The target is an exonuclease domain-containing protein from Mycobacteriaceae, and the sequence used may be just one domain of it. The binding site is a largely helical patch that mixes nonpolar side chains with a few charged ones.

Target sequence: MKPLVFLDTETTGLHADRQPWEIAMLRRDDAGESRIVMYIDLADLDLDAAEPAGLRISRFASRHPQVVYGPIHLPLVHREHEAAEIVRDWTMDATIVGVVPSFDTHCLRKMLARHQLLPGWSPKLVDVIALAARHVLDYGRTPESDSTQLSRQCGVRPPGASCRHTALGDARWAMRWYDQLAGRLVSRLAQ

The starting design is a 65-residue helical minibinder: MTEKEVEKAYREIAGRFYAKVKNGEEVTEEDFEGLKNAIRAISRSPEEEELYIVLAMIKYDKLRQ

Predicted complex (target, then binder):
Amino acid sequence: MKPLVFLDTETTGLHADRQPWEIAMLRRDDAGESRIVMYIDLADLDLDAAEPAGLRISRFASRHPQVVYGPIHLPLVHREHEAAEIVRDWTMDATIVGVVPSFDTHCLRKMLARHQLLPGWSPKLVDVIALAARHVLDYGRTPESDSTQLSRQCGVRPPGASCRHTALGDARWAMRWYDQLAGRLVSRLAQ
Amino acid sequence: MTEKEVEKAYREIAGRFYAKVKNGEEVTEEDFEGLKNAIRAISRSPEEEELYIVLAMIKYDKLRQ
């Protein structure tokens, strides 16, 4: 099967030059499922350019390991060049799936470029919001504009407060959402 | 003071603080207190104040290296 990577990032804002500070990938391929969560070393983050509202919503101050535990060696913290190589390797020939994944891949493409890497992922992204909206319309209903309400419309539980706006929590949400919608499609085709 | 005036005051206080750090000048307890007060003035919540203090300390640490 073509690999799937359920992916989400938390970034230093919404601006064009935003950097990821937390990256989660859930990879599904013929060998099974694997998971990685990475935090970008504070040394590589341009926090002067950061948008505080974005850092607040993702709880940067309470969740970045180097903020919480100090600048010691931390296994989940990576220099940006290391994270770029890992992202490149994990996404090679894969379809990226996410909640508005174009936001994440735009940021990650720039990260890779800073380290002379080219993206290897499929140019066709799977946006679970777009799939969900089409599914709801096919059932003759109006899709909710809010993503958590749209998730509930599809029978998918949104992340709890502690998991929402974390890279892993939102990546798992995209995976649950994708599997729910793909499962319903497979069931219909089999009938 | 208006929100713009408070923000301008913060930028001036923070700018002088970081200039001292960058130049290798000794940063006193009064300098830290001045910065913390300026941060509190621009903050709309305890959570926002905490974030700004964290960002200030990260910048302080980077500049003095």

The target's site comprises Leu42, Ala43, Leu47, Asp48, Pro52, Ala53, Leu55, Arg56, Phe60, Ala61 and Val67 in helices, with Leu45 and Ala50 in loops. All structures and binding outcomes here are computed predictions, not experimental measurements. Each variant edits the working design, the best binder so far.

## Variant 1: I53V

Binder Ile53, in helix 3, has no steady target contact. Is there any predicted binding benefit from I53V?

Result: No benefit, no harm, and the working design stays. Val53 makes no steady contact either, so the missing methyl group probably matters little to the interface.

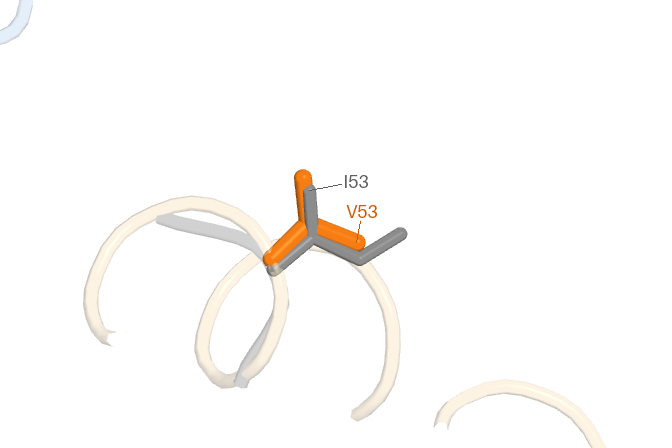
Close-up of I53V, with the old side chain gray and the new one orange; target residues, blue in these close-ups, are too distant to be drawn here. These views use one predicted model apiece and draw its polar contacts as dashes; the discussion ignores those that don't recur across predictions.

## Variant 2: E48A/K59A

In binder helix 3, Glu48 grazes target Arg56, while Lys59 packs against target Asp48 and forms a salt bridge with it. Would swapping the working design for E48A/K59A improve predicted binding?

Result: No, a large setback. The variant has no reliable pose. Alanine can neither replace the salt bridge nor complement Arg56, but the two losses cannot be separated here.

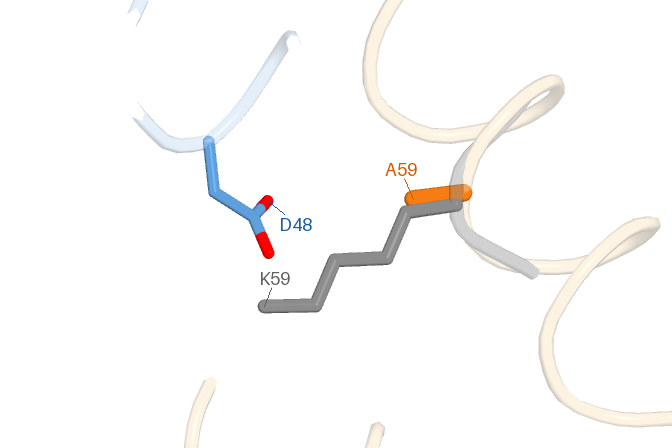
K59A beside target Asp48, with the variant laid onto the earlier design's pose.

## Variant 3: E48Y/L51F

Binder Leu51, in helix 3, rests against target Pro52, Leu55 and Arg56, the residue that Glu48 brushes. Suppose someone swapped in E48Y/L51F. Would that be an upgrade for predicted binding?

Result: No, a steep downgrade, with no dependable placement on the target. Two aromatic rings may crowd this patch, and a negative charge near Arg56 is also gone.

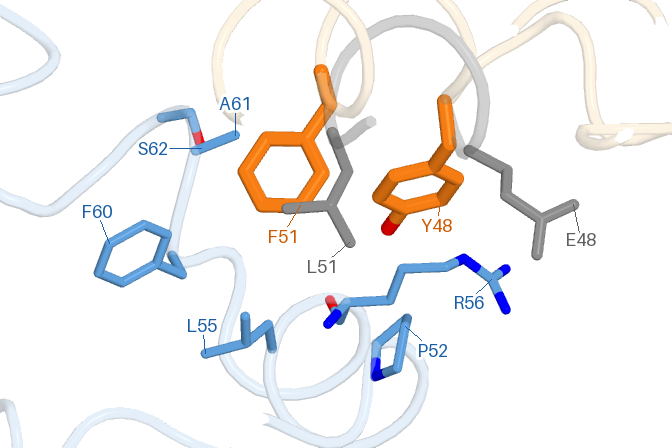
L51F and E48Y overlaid on the earlier pose, with target Pro52, Leu55, Arg56, Phe60, Ala61 and Ser62.

## Variant 4: E48R

Binder Glu48 makes only glancing contact with target Arg56. Does E48R on its own bring any predicted benefit?

Result: None. It is a severe liability and leaves the pose uncertain. Arginine may repel Arg56, but every replacement so far also removes the negative charge, which may matter more than the faint contact suggests.

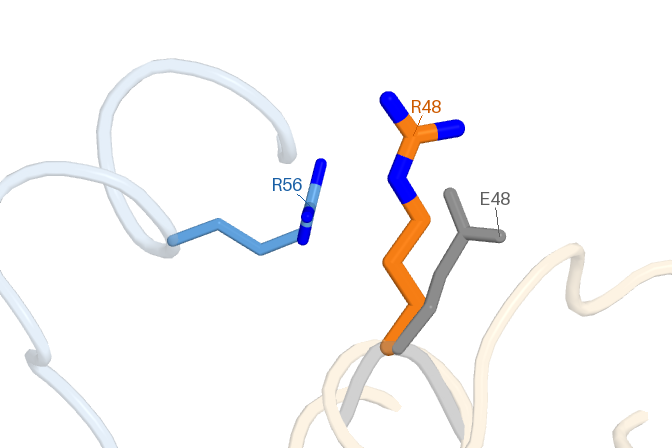
E48R near target Arg56, overlaid on the earlier pose.

## Variant 5: E48Q/L51I

Binder Glu48 skims target Arg56, and Leu51 lies against Pro52, Leu55 and Arg56. Would moving to E48Q/L51I improve modelled binding?

Result: No, a major setback, without a trustworthy pose. Glutamine keeps roughly the shape of glutamate but drops the charge, while isoleucine branches closer to the backbone than leucine. Either difference could be responsible.

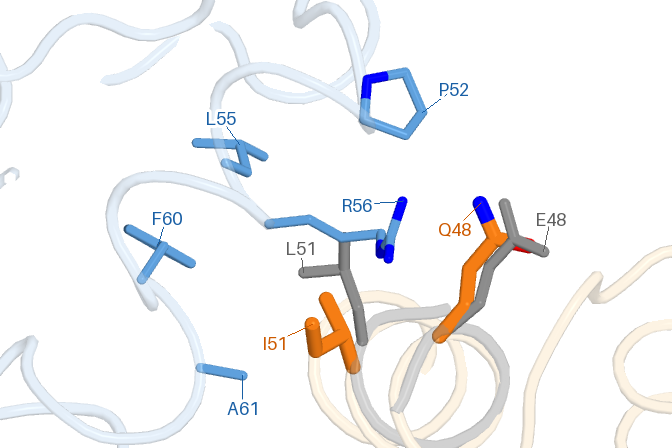
L51I and E48Q overlaid on the earlier pose, with target Pro52, Leu55, Arg56, Phe60 and Ala61.

## Variant 6: M57R

Binder Met57 sits in helix 3 without a steady target contact. Suppose M57R goes in. Is that a predicted upgrade?

Result: Yes, an upgrade, and M57R enters the working design. Arg57 has no steady contact itself, but others appear: binder Glu3 forms a salt bridge with target Arg56, Glu7 packs against Pro52, and Glu50 against Ala61. The effect seems indirect, perhaps a small shift in how the helices sit.

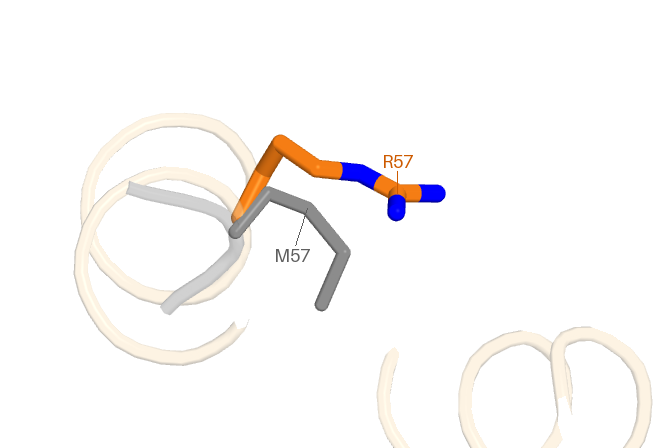
Close-up of M57R, with no target residue near enough to draw.

## Variant 7: R11Y/L51F

Binder Arg11, in helix 1, lightly touches target Asp48, Ala50 and Pro52. Leu51 packs against Pro52, Leu55 and Arg56. Is any binding benefit expected from R11Y/L51F?

Result: None. The pair is a heavy liability, and no convincing pose emerges. Phe51 now fares badly with Glu48 intact, which hints at crowding, though losing the positive charge near target Asp48 could also explain it.

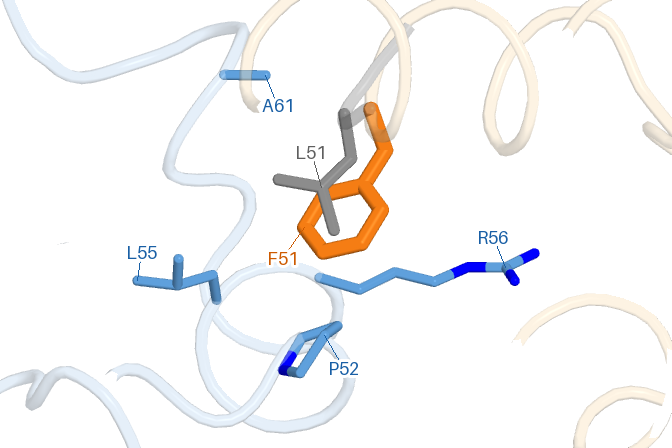
L51F with target Pro52, Leu55, Arg56 and Ala61.

## Variant 8: L51F/K62H

Binder Lys62, in helix 3, hydrogen-bonds to the backbone of target Leu42 and Leu45, while Leu51 covers Pro52, Leu55 and Arg56. Would trading the working design for L51F/K62H improve predicted binding?

Result: No, a large setback, with the pose in doubt. Histidine may lack the reach of lysine for those backbone oxygens. Phe51 is again suspect, but it has never appeared alone.

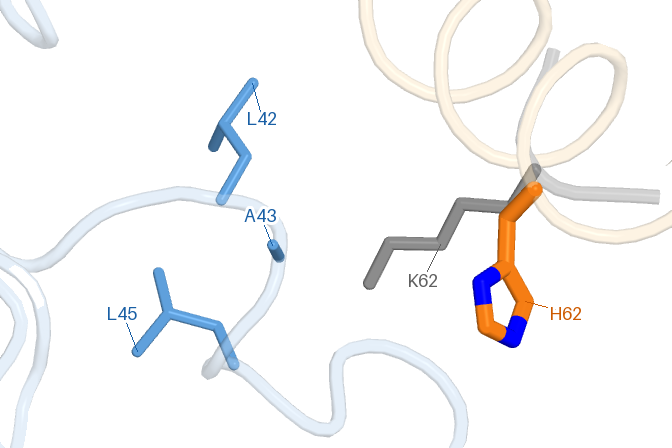
K62H overlaid on the earlier pose, with target Leu42, Ala43 and Leu45.

## Variant 9: R11K/L51E

Binder Arg11 brushes target Asp48, Ala50 and Pro52, and Leu51 nestles against Pro52, Leu55 and Arg56. Suppose R11K/L51E is swapped in. Would modelled binding get an upgrade?

Result: No, a sharp downgrade, with no reliable pose. Glutamate could in principle pair with Arg56, but it puts a charge against nonpolar Pro52 and Leu55. Lys11 keeps arginine's charge but loses its broad hydrogen-bonding head, so it may share the blame.

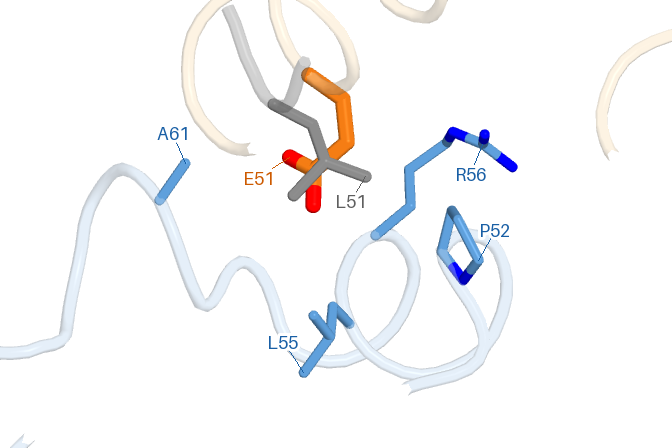
L51E with target Pro52, Leu55, Arg56 and Ala61.

## Variant 10: V54L

Binder Val54, in helix 3, packs against target Ala61 and Val67. Is there any predicted gain from V54L?

Result: None. It is a serious liability, and the binder cannot be placed with confidence. Leucine is also nonpolar but reaches farther, so this spot probably has room only for a compact side chain.

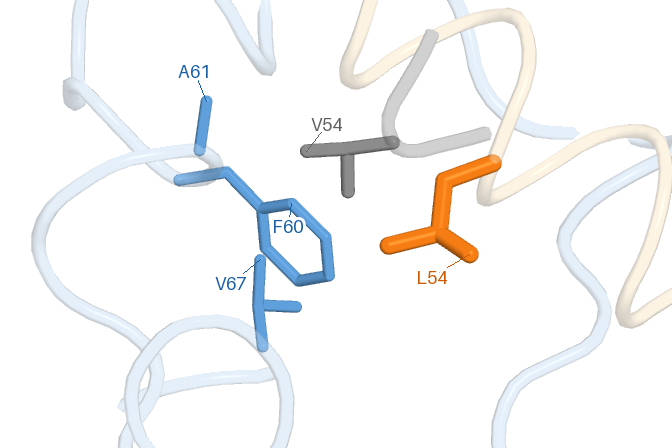
V54L with target Phe60, Ala61 and Val67.

## Variant 11: E50L/Y52H

In binder helix 3, Glu50 leans on target Ala61 and Tyr52 on target Pro52. Would switching to E50L/Y52H improve computed binding?

Result: No, a major setback, lacking a dependable pose. Histidine offers proline a smaller, more polar ring, and leucine removes a charge from the binder's surface. The contribution of each is unresolved.

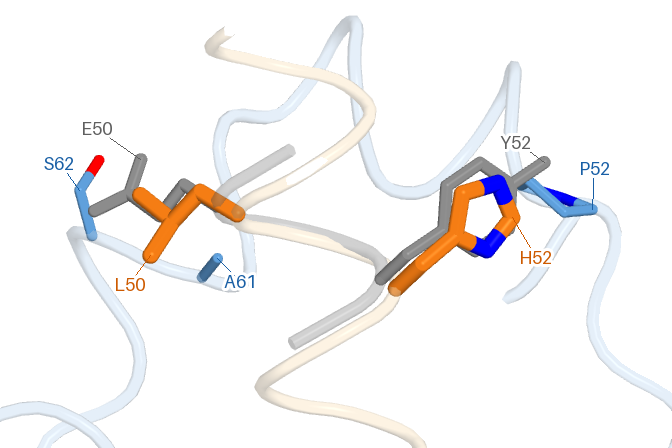
E50L and Y52H with target Pro52, Ala61 and Ser62.

## Variant 12: L51M

Binder Leu51 fits against target Pro52, Leu55 and Arg56. Suppose L51M is the only edit. Would that be a predicted upgrade?

Result: No, a steep downgrade, and the pose becomes uncertain. Methionine is nonpolar and similar in size, yet unbranched and more flexible. This isolated edit suggests that the patch needs leucine's particular shape, which also fits the variants carrying Phe51, Ile51 and Glu51.

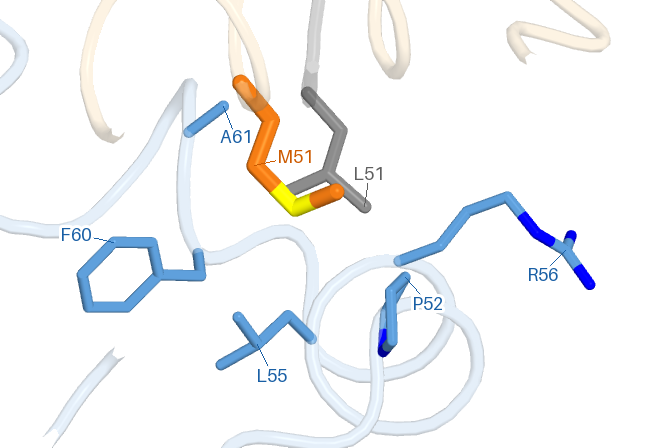
L51M with target Pro52, Leu55, Arg56, Phe60 and Ala61.

## Variant 13: E12K/A38E

Neither binder Glu12, in helix 1, nor Ala38, in helix 2, steadily touches the target. Does E12K/A38E offer any binding benefit in the model?

Result: Yes, a predicted benefit, and both edits join M57R in the working design. Neither new residue gains a steady contact, so the contacts do not explain it. The rearranged charges might steady the binder's fold, but neither edit can be credited alone.

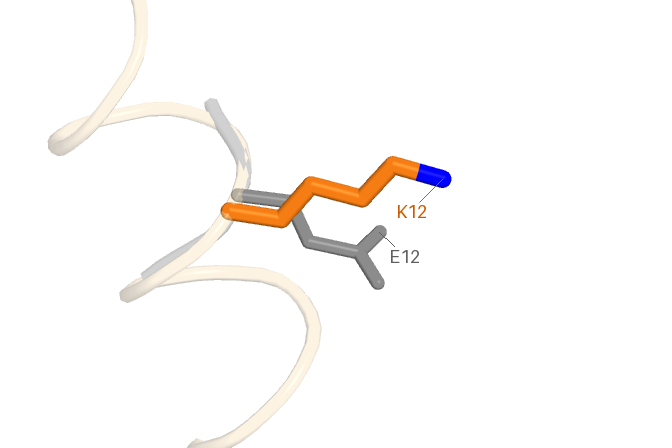
Close-up of E12K, with no target residue within drawing range.

## Variant 14: E3V/K62Y

Binder Glu3, in helix 1, now packs against target Ala53 as well as pairing with Arg56. Lys62 hydrogen-bonds to the backbone of target Leu42 and Leu45. Would replacing the working design with E3V/K62Y improve predicted binding?

Result: No, a large setback. Neither Val3 nor Tyr62 holds a steady contact, and binder Arg44 ends up near the like charge of target Arg56. Losing two polar anchors and adding repulsion probably explains the drop, though their shares are unknown.

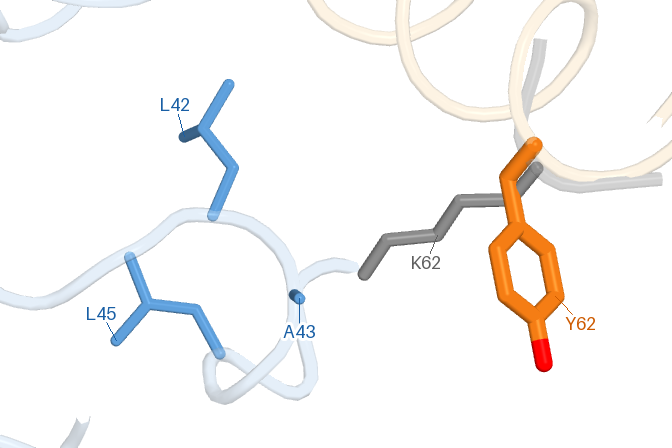
K62Y with target Leu42, Ala43 and Leu45.

## Variant 15: K8E/Y18F

Binder Lys8 and Tyr18 both lie in helix 1, without steady target contacts. Suppose someone swapped in K8E/Y18F. Is an upgrade in binding expected?

Result: Yes, a predicted upgrade, and both edits are carried forward. Glu8 and Phe18 make no steady contacts either, leaving the cause open. One possibility is that Glu8 stabilizes helix 1 by pairing with binder Lys12 a turn away, but Phe18 could equally be responsible.

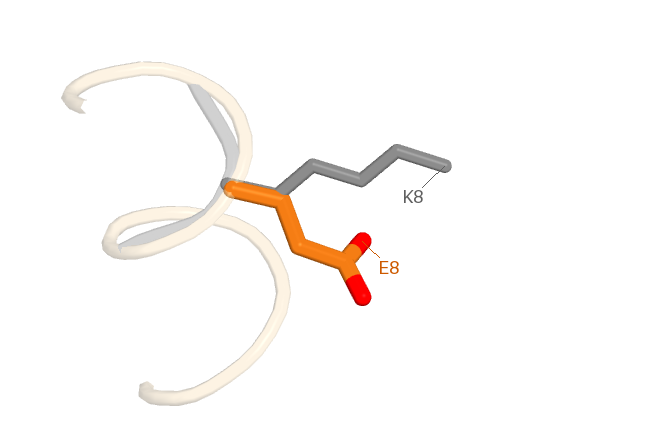
Close-up of K8E, with no target residue close enough to show.

## Variant 16: L55F

Binder Leu55, in helix 3, packs against the target's Leu47 and Leu55. Is any binding benefit predicted from L55F?

Result: None. It is a large liability. Phe55 keeps both contacts and adds target Pro52, but binder Ile58 loses its hold on target Phe60. The bigger ring may prop the helix away from the surface, costing more than the added contact provides.

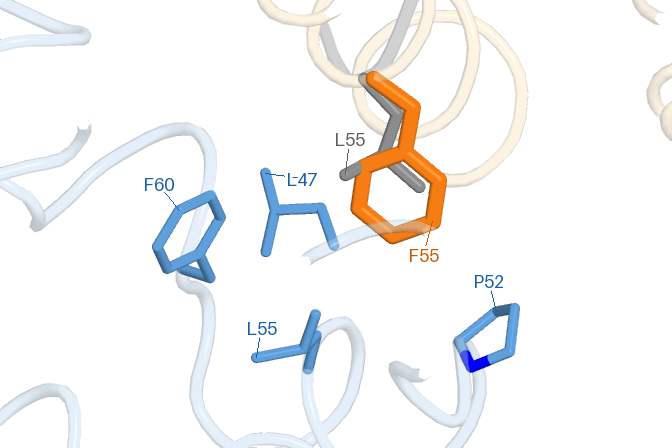
L55F with target Leu47, Pro52, Leu55 and Phe60.

## Variant 17: L51W/K62V

Binder Leu51 contacts target Pro52, Leu55 and Arg56, and Lys62 bonds to the backbone of Leu42 and Leu45. Would exchanging the working design for L51W/K62V improve modelled binding?

Result: No, a severe setback, with no credible pose. Tryptophan probably overfills a spot shaped for leucine, and valine's side chain cannot donate hydrogen bonds. Either could suffice.

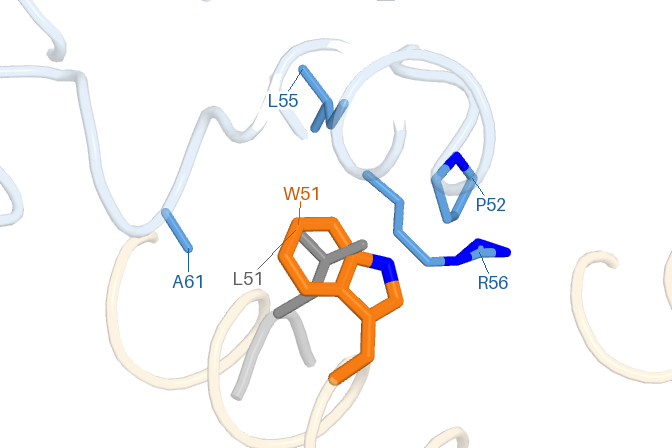
L51W with target Pro52, Leu55, Arg56 and Ala61.

## What the target wants from a binder

The best design is variant 15, which carries K8E/E12K/Y18F/A38E/M57R. It is predicted to bind far better than the start, with a confidently modelled interface.

Final sequence: MTEKEVEEAYRKIAGRFFAKVKNGEEVTEEDFEGLKNEIRAISRSPEEEELYIVLARIKYDKLRQ

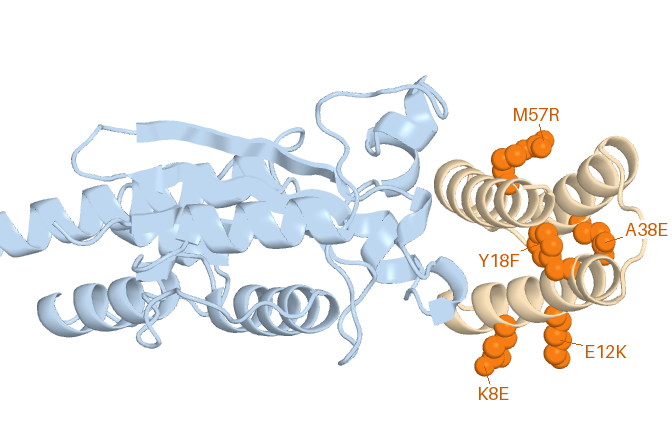
The whole final complex, with the target pale blue, the binder pale orange and the side chains that differ from the start as orange spheres.

The predictions favor closely fitted nonpolar side chains along binder helix 3: Leu51 against target Pro52, Leu55 and Arg56; compact Val54 against Ala61 and Val67; and Leu55 against the target's Leu47 and Leu55. Single edits support each of these. Binder Ile58, never edited, covers target Leu42, Leu47 and Phe60, while binder Tyr52 and Glu7 meet Pro52 and Glu50 meets Ala61.

Around this core, the predictions favor complementary charges and long hydrogen-bond donors. Binder Glu3 pairs with target Arg56, and acidic Glu48 appears worth keeping near it. Binder Lys59 pairs with target Asp48, Lys62 reaches the backbone of Leu42 and Leu45, and Arg11 in the final design hydrogen-bonds to the backbone of Asp48 and Ala50. Apart from Glu48, these residues were edited only in pairs, so their individual importance is less certain.

The predictions argue against enlarging or reshaping the core side chains, stripping the polar anchors, or placing positive charge near target Arg56. Every predicted gain comes from positions without steady target contact, so the favored approach is to preserve the binding face and tune the residues around it.